# Shaping a minibinder against a PhoU domain-containing protein

Target, a PhoU domain-containing protein from Nitrosarchaeum (possibly one domain of it): MSQIQSVENHGLNSTYFKSSFEQAHSKISDLEICLHKLYHKENEIFDRIVLAIKSNDNAQSIMLASELVRIRILKRNICVALELVYRYNTIHTY

Starting binder, 65 residues: HEKKKILYSKAFKIIDGMIEVILGADGDNFDFDKAMELIKQYQAVADPLRDEFIKVEKEIAENNN

In silico complex, binder last:
């Protein structure tokens, strides 16, 4: 139970392992933030589409729908990237 | 294997680019065209890596007999 993940600074640090683990962990965190930002953007654009339709602004609603499609494609590919980083971390840490 | 290392490094570099495009932009104004270009580059690298993941998962399943 006393097995401590070593972060001690005894002149021997797990630089190779720490660097690889930290690199993957940092990317997972950043990708999750990207995904959160894209979800918020998607919600904002959806709401703007609803308002444009209610205002009979057909040009605006078409432009926003195109943007929504592009955001959804981005979201899907960020999820795929997240899975790749997660699988890399699992394979190389286990 | 050195080929796998190169593909992972390339994939991570493209992922860093996607992160920069999305997180570096403020509010509604990030470069969709640049992000879509990076997705195309990512897919070209990710397809060979997916085949490698399938291979590794098969080996793990066989070792869990």
């Amino acid at each position: 139970m006393s097995q401590i993940q070593s972060v001690e600074n005894h002149g021997l640090n797990s630089t190779y392992f720490k660097s690889s683990f930290e690199q993957a962990h940092s990317k997972i965190s950043d990708l999750e933030i990207c995904l959160h930002k894209l979800y918020h953007k998607e919600n904002e654009i959806f709401d703007r589409i609803v308002l444009a339709i209610k205002s009979n602004d057909n040009a605006q609603s078409i432009m926003l729908a195109s943007e929504l499609v592009r955001i959804r494609i981005l979201k899907r590919n960020i999820c795929v990237a997240l899975e790749l980083v997660y699988r890399y971390n699992t394979i190389h840490t286990y | 294997h050195e080929k796998k290392k190169i593909l992972y490094s390339k994939a991570f570099k493209i992922i860093d680019g996607m992160i920069e495009v999305i997180l570096g932009a403020d509010g509604d104004n990030f470069d969709f065209d640049k992000a879509m270009e990076l997705i195309k580059q990512y897919q070209a690298v990710a397809d060979p890596l997916r085949d490698e993941f399938i291979k590794v998962e098969k080996e793990i399943a066989e070792n869990n007999n």

The target site is helical, with a nonpolar surface that includes Leu31, Cys34, Leu38, Leu74, Ile78, Ala81, Leu84 and Tyr88, and charged residues such as Lys27, Lys37, Arg70 and Arg87. The binder meets it with two helices and their connecting loop.

Every structure and every change in binding described here is a prediction, not a measurement. Each candidate adds mutations to the template, the best binder so far, and is compared with it.

## 1. What do Y42F and F53L do?

Together they are predicted to strengthen binding greatly. In helix 2, Tyr42 lies against the target's Ala81 and Leu84; Phe42, lacking the hydroxyl, also reaches Asn77 and Val80. Leu53 keeps the old ring's contacts with target Leu84, Arg87 and Ile91 and adds Tyr88. A closer nonpolar fit is a plausible reason, though neither mutation can be credited alone. This candidate becomes the template.

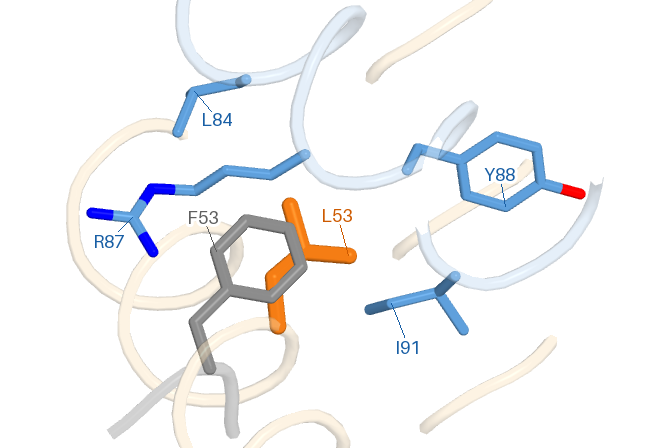
F53L beside target Leu84, Arg87, Tyr88 and Ile91, with the old side chain gray, the new one orange and the target's residues blue. These views use one predicted model apiece and draw its polar contacts as dashes; the discussion ignores those that don't recur across predictions.

## 2. How do F30L and F42K fare?

The pair is predicted to destabilize the complex severely. The loop's Phe30 had covered target Leu38 and Leu74, and Phe42 the patch around target Ala81. The candidate cannot be placed reliably, so its contacts are unknown, but burying a charged lysine in that patch is probably costly.

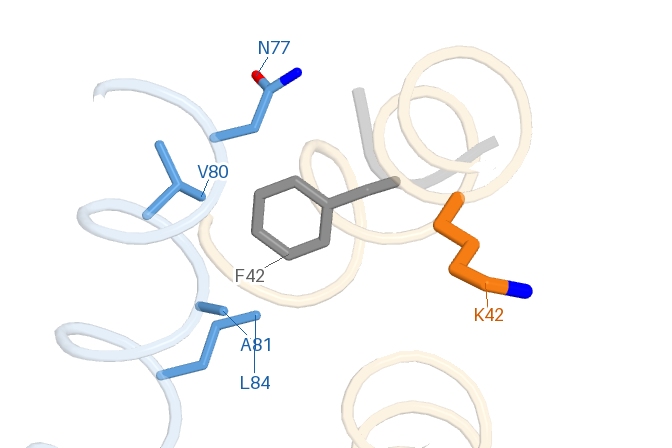
F42K with target Asn77, Val80, Ala81 and Leu84.

## 3. What follows from Y8H and F30V?

Predicted binding is about the same, and the template stays. In helix 1, His8 rests on target Tyr88 as tyrosine did. Val30 gives up target Leu38 and Leu74 and only grazes Lys37 and Lys41, suggesting that the loop's aromatic ring is dispensable.

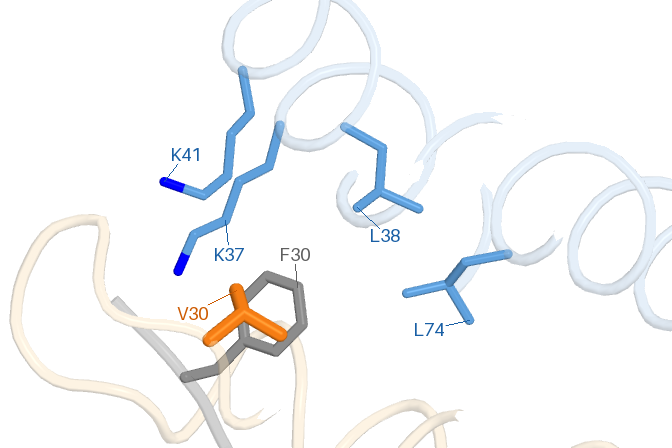
F30V with target Lys37, Leu38, Lys41 and Leu74.

## 4. What happens with F42M and L49K?

Binding is predicted to weaken sharply, and no dependable arrangement of the complex emerges. Both original helix 2 residues touch target Leu84. Losing the rigid ring, bringing a charge to that leucine, or both could be responsible.

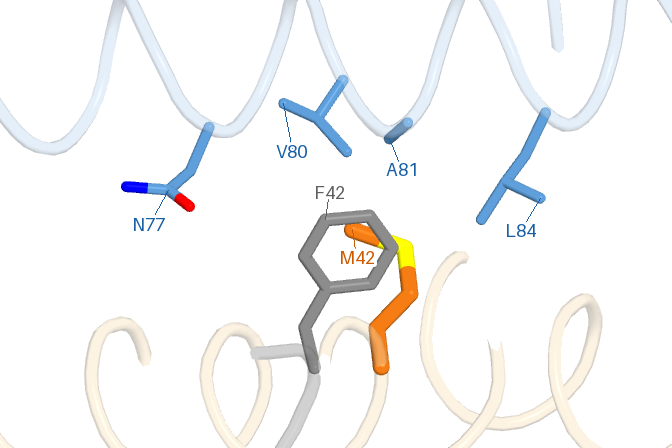
F42M with target Asn77, Val80, Ala81 and Leu84.

## 5. How do Q43N and R50M compare with the template?

These helix 2 mutations leave predicted stability essentially unchanged and are not kept. The shorter Asn43 loses a hydrogen bond to target Asn77. Met50 cannot form arginine's salt bridge with target Glu83, but lies against Glu83 and Leu84. Neither polar interaction appears essential.

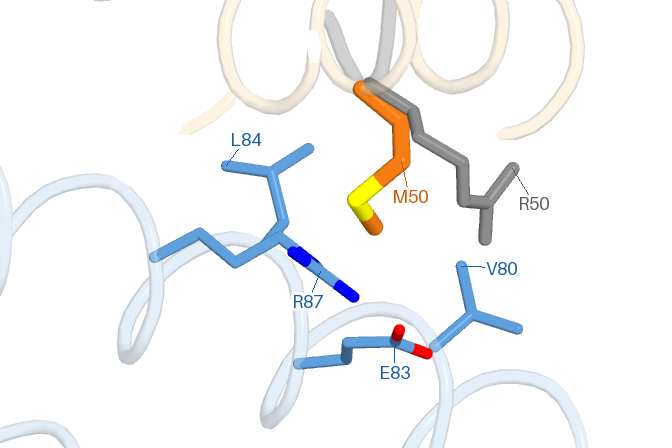
R50M with target Val80, Glu83, Leu84 and Arg87.

## 6. What is the effect of F32L and I39V?

They are predicted to stabilize the complex, and this candidate becomes the template. Early in helix 2, Leu32 keeps the ring's contacts with target Arg70 and Ile71 while trading Leu74 for Glu67. Val39 meets target Leu74 and Asn77 as isoleucine did, and the binder's Ile22 now reaches Leu74 too. The smaller side chains may together let the helices settle better.

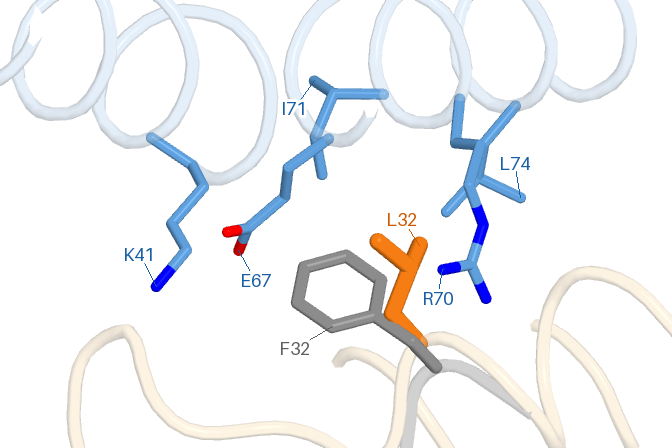
F32L with target Glu67, Arg70, Ile71 and Leu74.

## 7. What do I15V and L32F change?

Predicted binding hardly moves, so the template stands. In helix 1, Val15 keeps target Leu31 but falls short of Ala81 and Val85. The restored Phe32 has the same partners as leucine, hinting that position 32 accepts either residue.

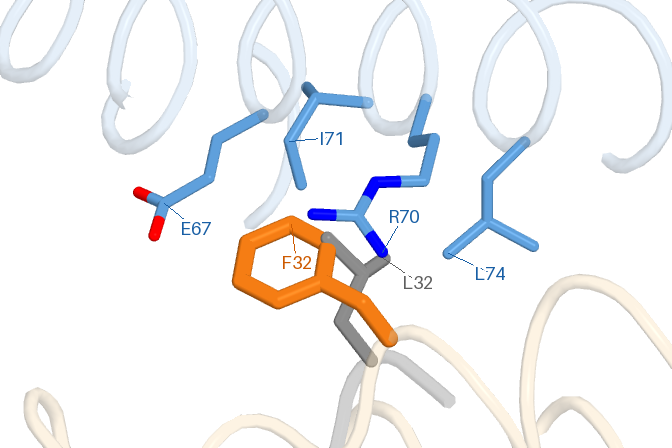
L32F with target Glu67, Arg70, Ile71 and Leu74.

## 8. How does the complex respond to F12S and D28G?

Its predicted stability is much the same, and neither mutation is kept. In helix 1, Ser12 exchanges packing against target Val85 and Tyr88 for a hydrogen bond to Lys27. In the loop, Gly28 loses a backbone hydrogen bond to target Lys41 but removes a negative charge near target Glu44. Gains and losses may cancel.

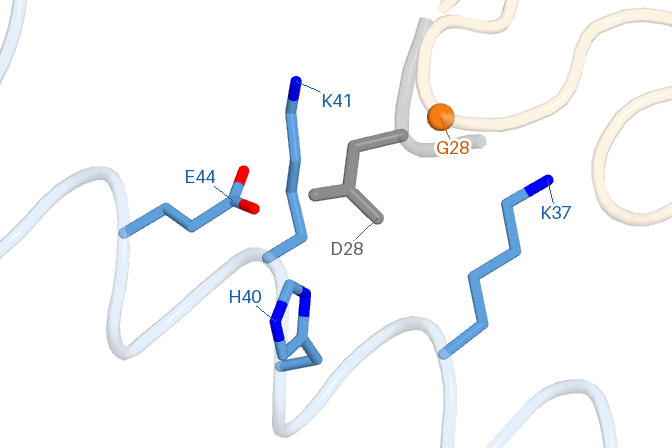
D28G with target Lys37, His40, Lys41 and Glu44.

## 9. What comes of R50H and E57F?

This candidate is predicted to weaken binding greatly. Arg50 and Glu57 had tied helix 2 to target Glu83 and Arg87 through salt bridges, and neither replacement holds a lasting contact. The binder's Leu53 also leaves target Tyr88 and Ile91, as though this end of the helix loosens.

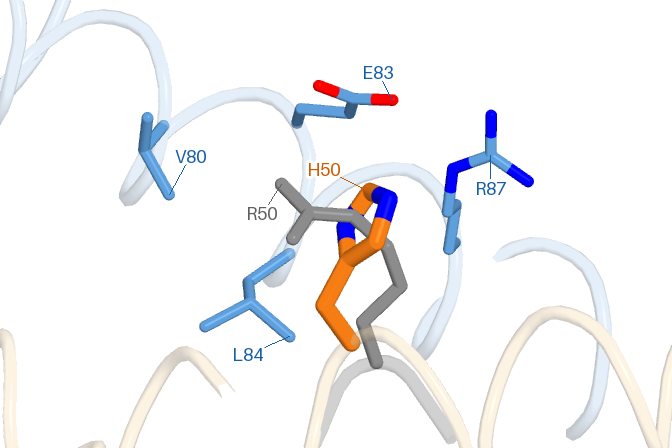
R50H with target Val80, Glu83, Leu84 and Arg87.

## 10. What do A46M and L49R bring?

They are predicted to destabilize the complex substantially. In helix 2, Met46 presses on target Leu84, which alanine only brushed, while Arg49 loses leucine's contact with it. The binder's Phe42 and Arg50 lose it too. As in candidate 4, a charge at 49 may suit this nonpolar spot poorly, though crowding by methionine could contribute.

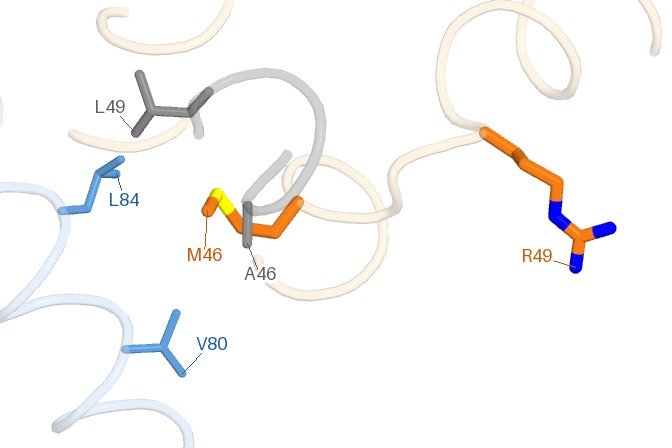
A46M and L49R with target Val80 and Leu84.

## 11. How do I22L and A46V fare?

No appreciable change in binding is predicted, and the template is retained. In helix 1, Leu22 keeps target Cys34 and Ile78, swaps Leu74 for Leu38 and adds a backbone hydrogen bond to Lys37. Val46 sits against target Val80 more fully than alanine did. Both positions seem to tolerate modest nonpolar changes.

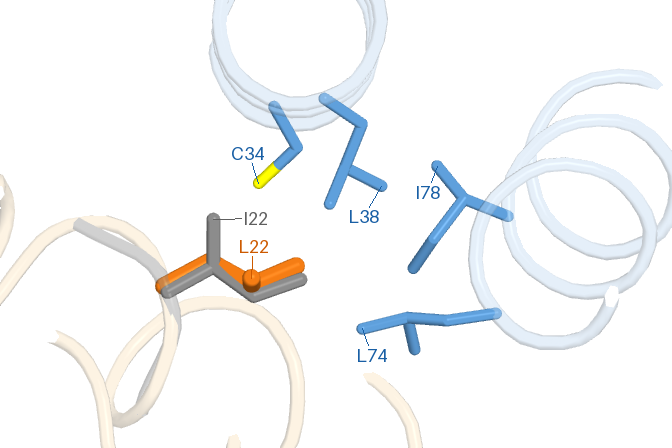
I22L with target Cys34, Leu38, Leu74 and Ile78, the old binder overlaid on the new pose.

## 12. What happens with F30I and L49F?

The complex is predicted to be about as stable as before, so the template stays. Ile30 only skims target Leu38 and Leu74, where the loop's ring had rested. Phe49 keeps target Leu84 and adds Tyr88, consistent with position 49 needing nonpolar character more than one exact shape.

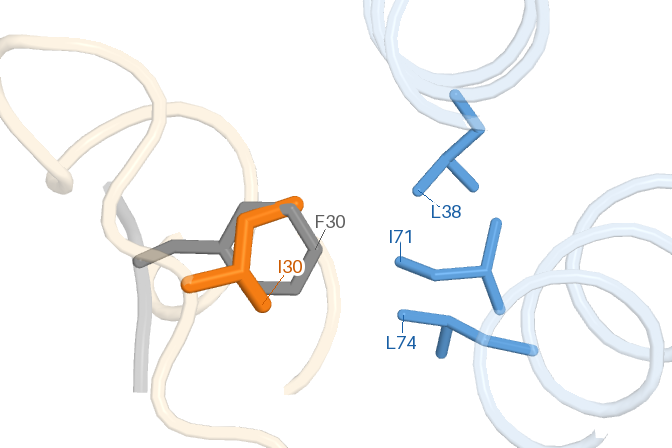
F30I with target Leu38, Ile71 and Leu74.

## 13. What is the effect of A25D and R50W?

The pair is predicted to weaken binding. In the loop, Asp25 loses alanine's backbone hydrogen bond to target Lys37. Trp50 lies across target Glu83, Leu84 and Arg87 without the salt bridge. Since candidate 5 tolerates losing that bridge, the loop change or tryptophan's bulk is a likelier cause.

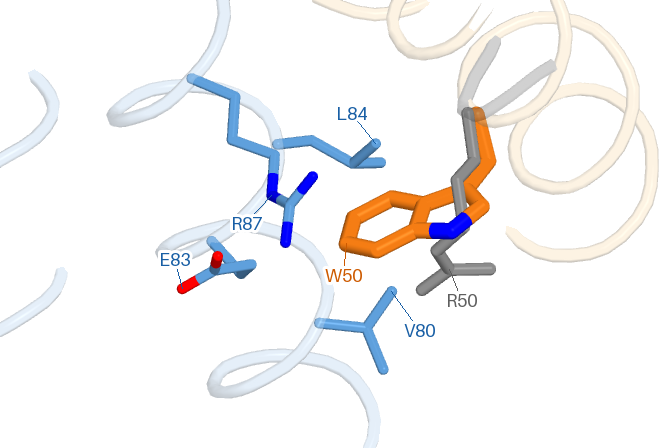
R50W with target Val80, Glu83, Leu84 and Arg87.

## 14. What follows from M36F and E57F?

These helix 2 mutations are predicted to destabilize the complex greatly. Phe36 touches target Arg70 and Ile73 just as methionine did. Phe57 rests on target Arg87 but loses both the salt bridge to it and the contact with Ile91. Candidate 9 shares E57F, which casts suspicion on that mutation without isolating it.

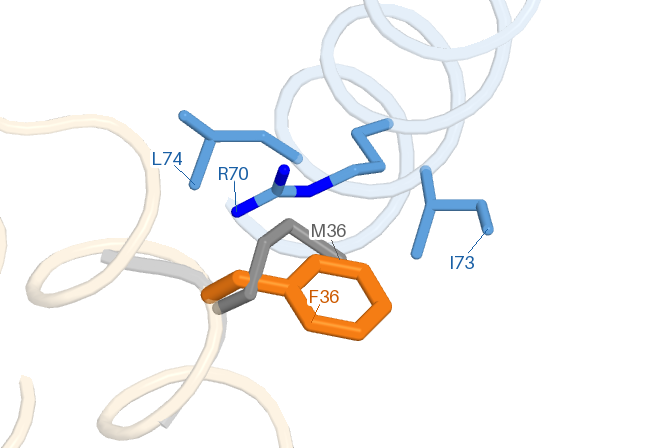
M36F with target Arg70, Ile73 and Leu74.

## 15. What do D28G and A44E do?

Predicted binding stays level, and neither is carried forward. The loop's Gly28 again gives up target Lys41 while removing a like charge near target Glu44. The binder's own position 44, in helix 2, makes no persistent target contact as either alanine or glutamate.

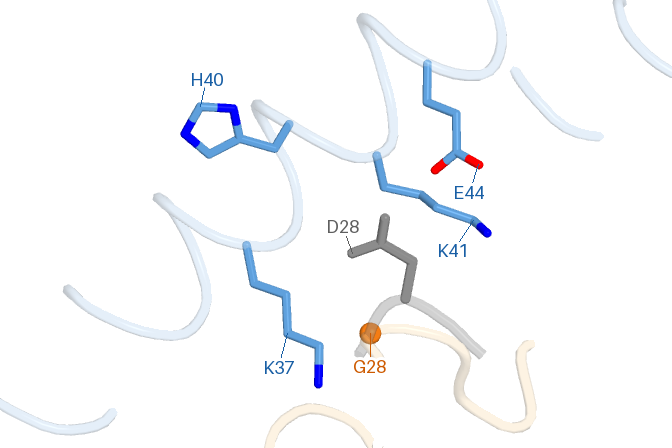
D28G with target Lys37, His40, Lys41 and Glu44.

## 16. How do L23V and E57D compare with the template?

They are predicted to destabilize the complex. In helix 1, Val23 keeps target Ile33 and Cys34 but loses Asp30. Asp57 preserves the salt bridge to target Arg87 yet loses Ile91, and nearby binder Leu53 slips off target Leu84 and Tyr88. Side-chain reach may therefore matter at either position.

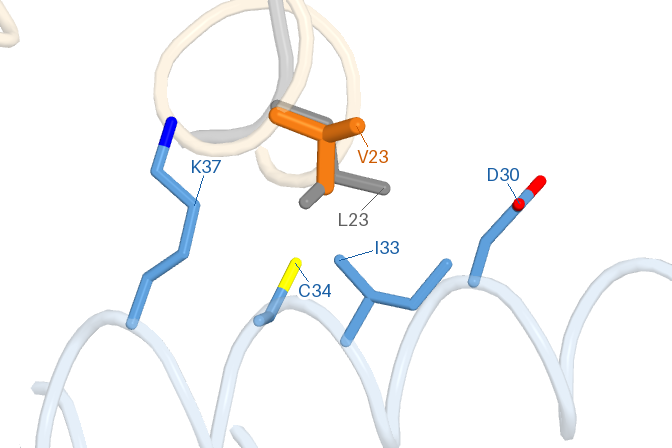
L23V with target Asp30, Ile33, Cys34 and Lys37.

## 17. What comes of I15E and R50K?

Binding is predicted to weaken sharply. In helix 1, Ile15 had nestled among target Leu31, Ala81 and Val85; Glu15 retains only Ala81. In helix 2, Lys50 keeps arginine's charge but loses target Glu83 and Leu84. A carboxylate in nonpolar surroundings is a likely penalty, though the two effects cannot be separated.

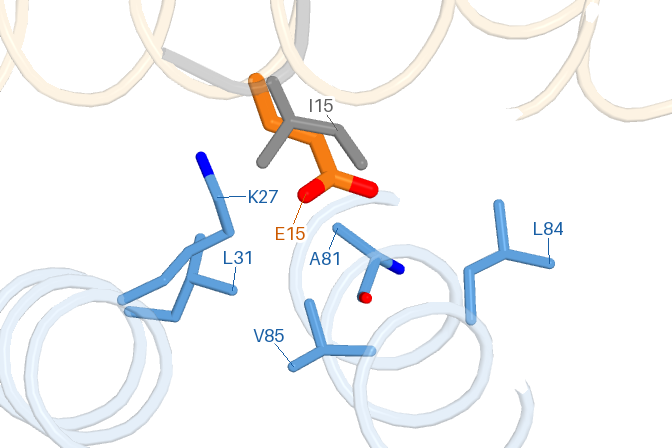
I15E with target Lys27, Leu31, Ala81, Leu84 and Val85.

## The final design

Candidate 6 is the best overall. It carries F32L, I39V, Y42F and F53L, which together are predicted to strengthen binding greatly over the start, and its interface is modelled with confidence.

Final binder: HEKKKILYSKAFKIIDGMIEVILGADGDNFDLDKAMELVKQFQAVADPLRDELIKVEKEIAENNN

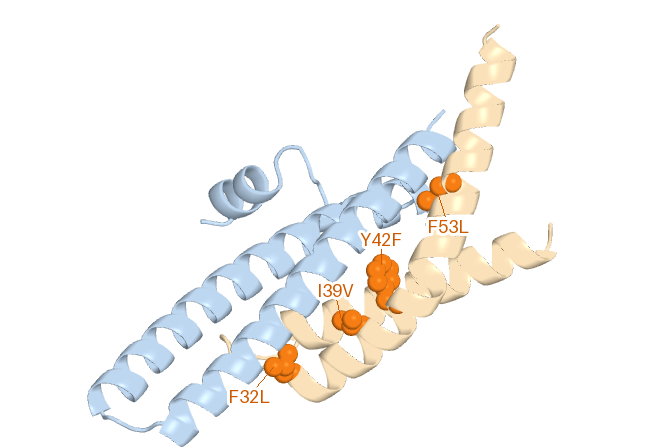
The final complex, with the target pale blue, the binder pale orange and side chains that differ from the start as orange spheres.

## What this target wants from a binder

The predictions favor nonpolar packing along both binder helices. Ile15, Ile19, Ile22 and Leu23 cover the region around target Leu31 and Cys34. Leu32 and Val39 meet target Ile71 and Leu74, while Phe42, Leu49 and Leu53 surround target Leu84. Glutamate is favored at binder position 57, where it both pairs with target Arg87 and touches Ile91. The binder's Asp16 and Asp33 form salt bridges with target Lys27 and Arg70, though no candidate tests them.

Binder positions 8, 12, 28, 30, 43 and 44 appear more forgiving, and position 50 accepts methionine as well as arginine. Because mutations come in pairs, individual blame is an inference. Still, the predictions argue against charges at 15, 42 and 49, against phenylalanine at 57 and, less firmly, against shortening residues 23 and 57 or disturbing Ala25's backbone hydrogen bond to target Lys37.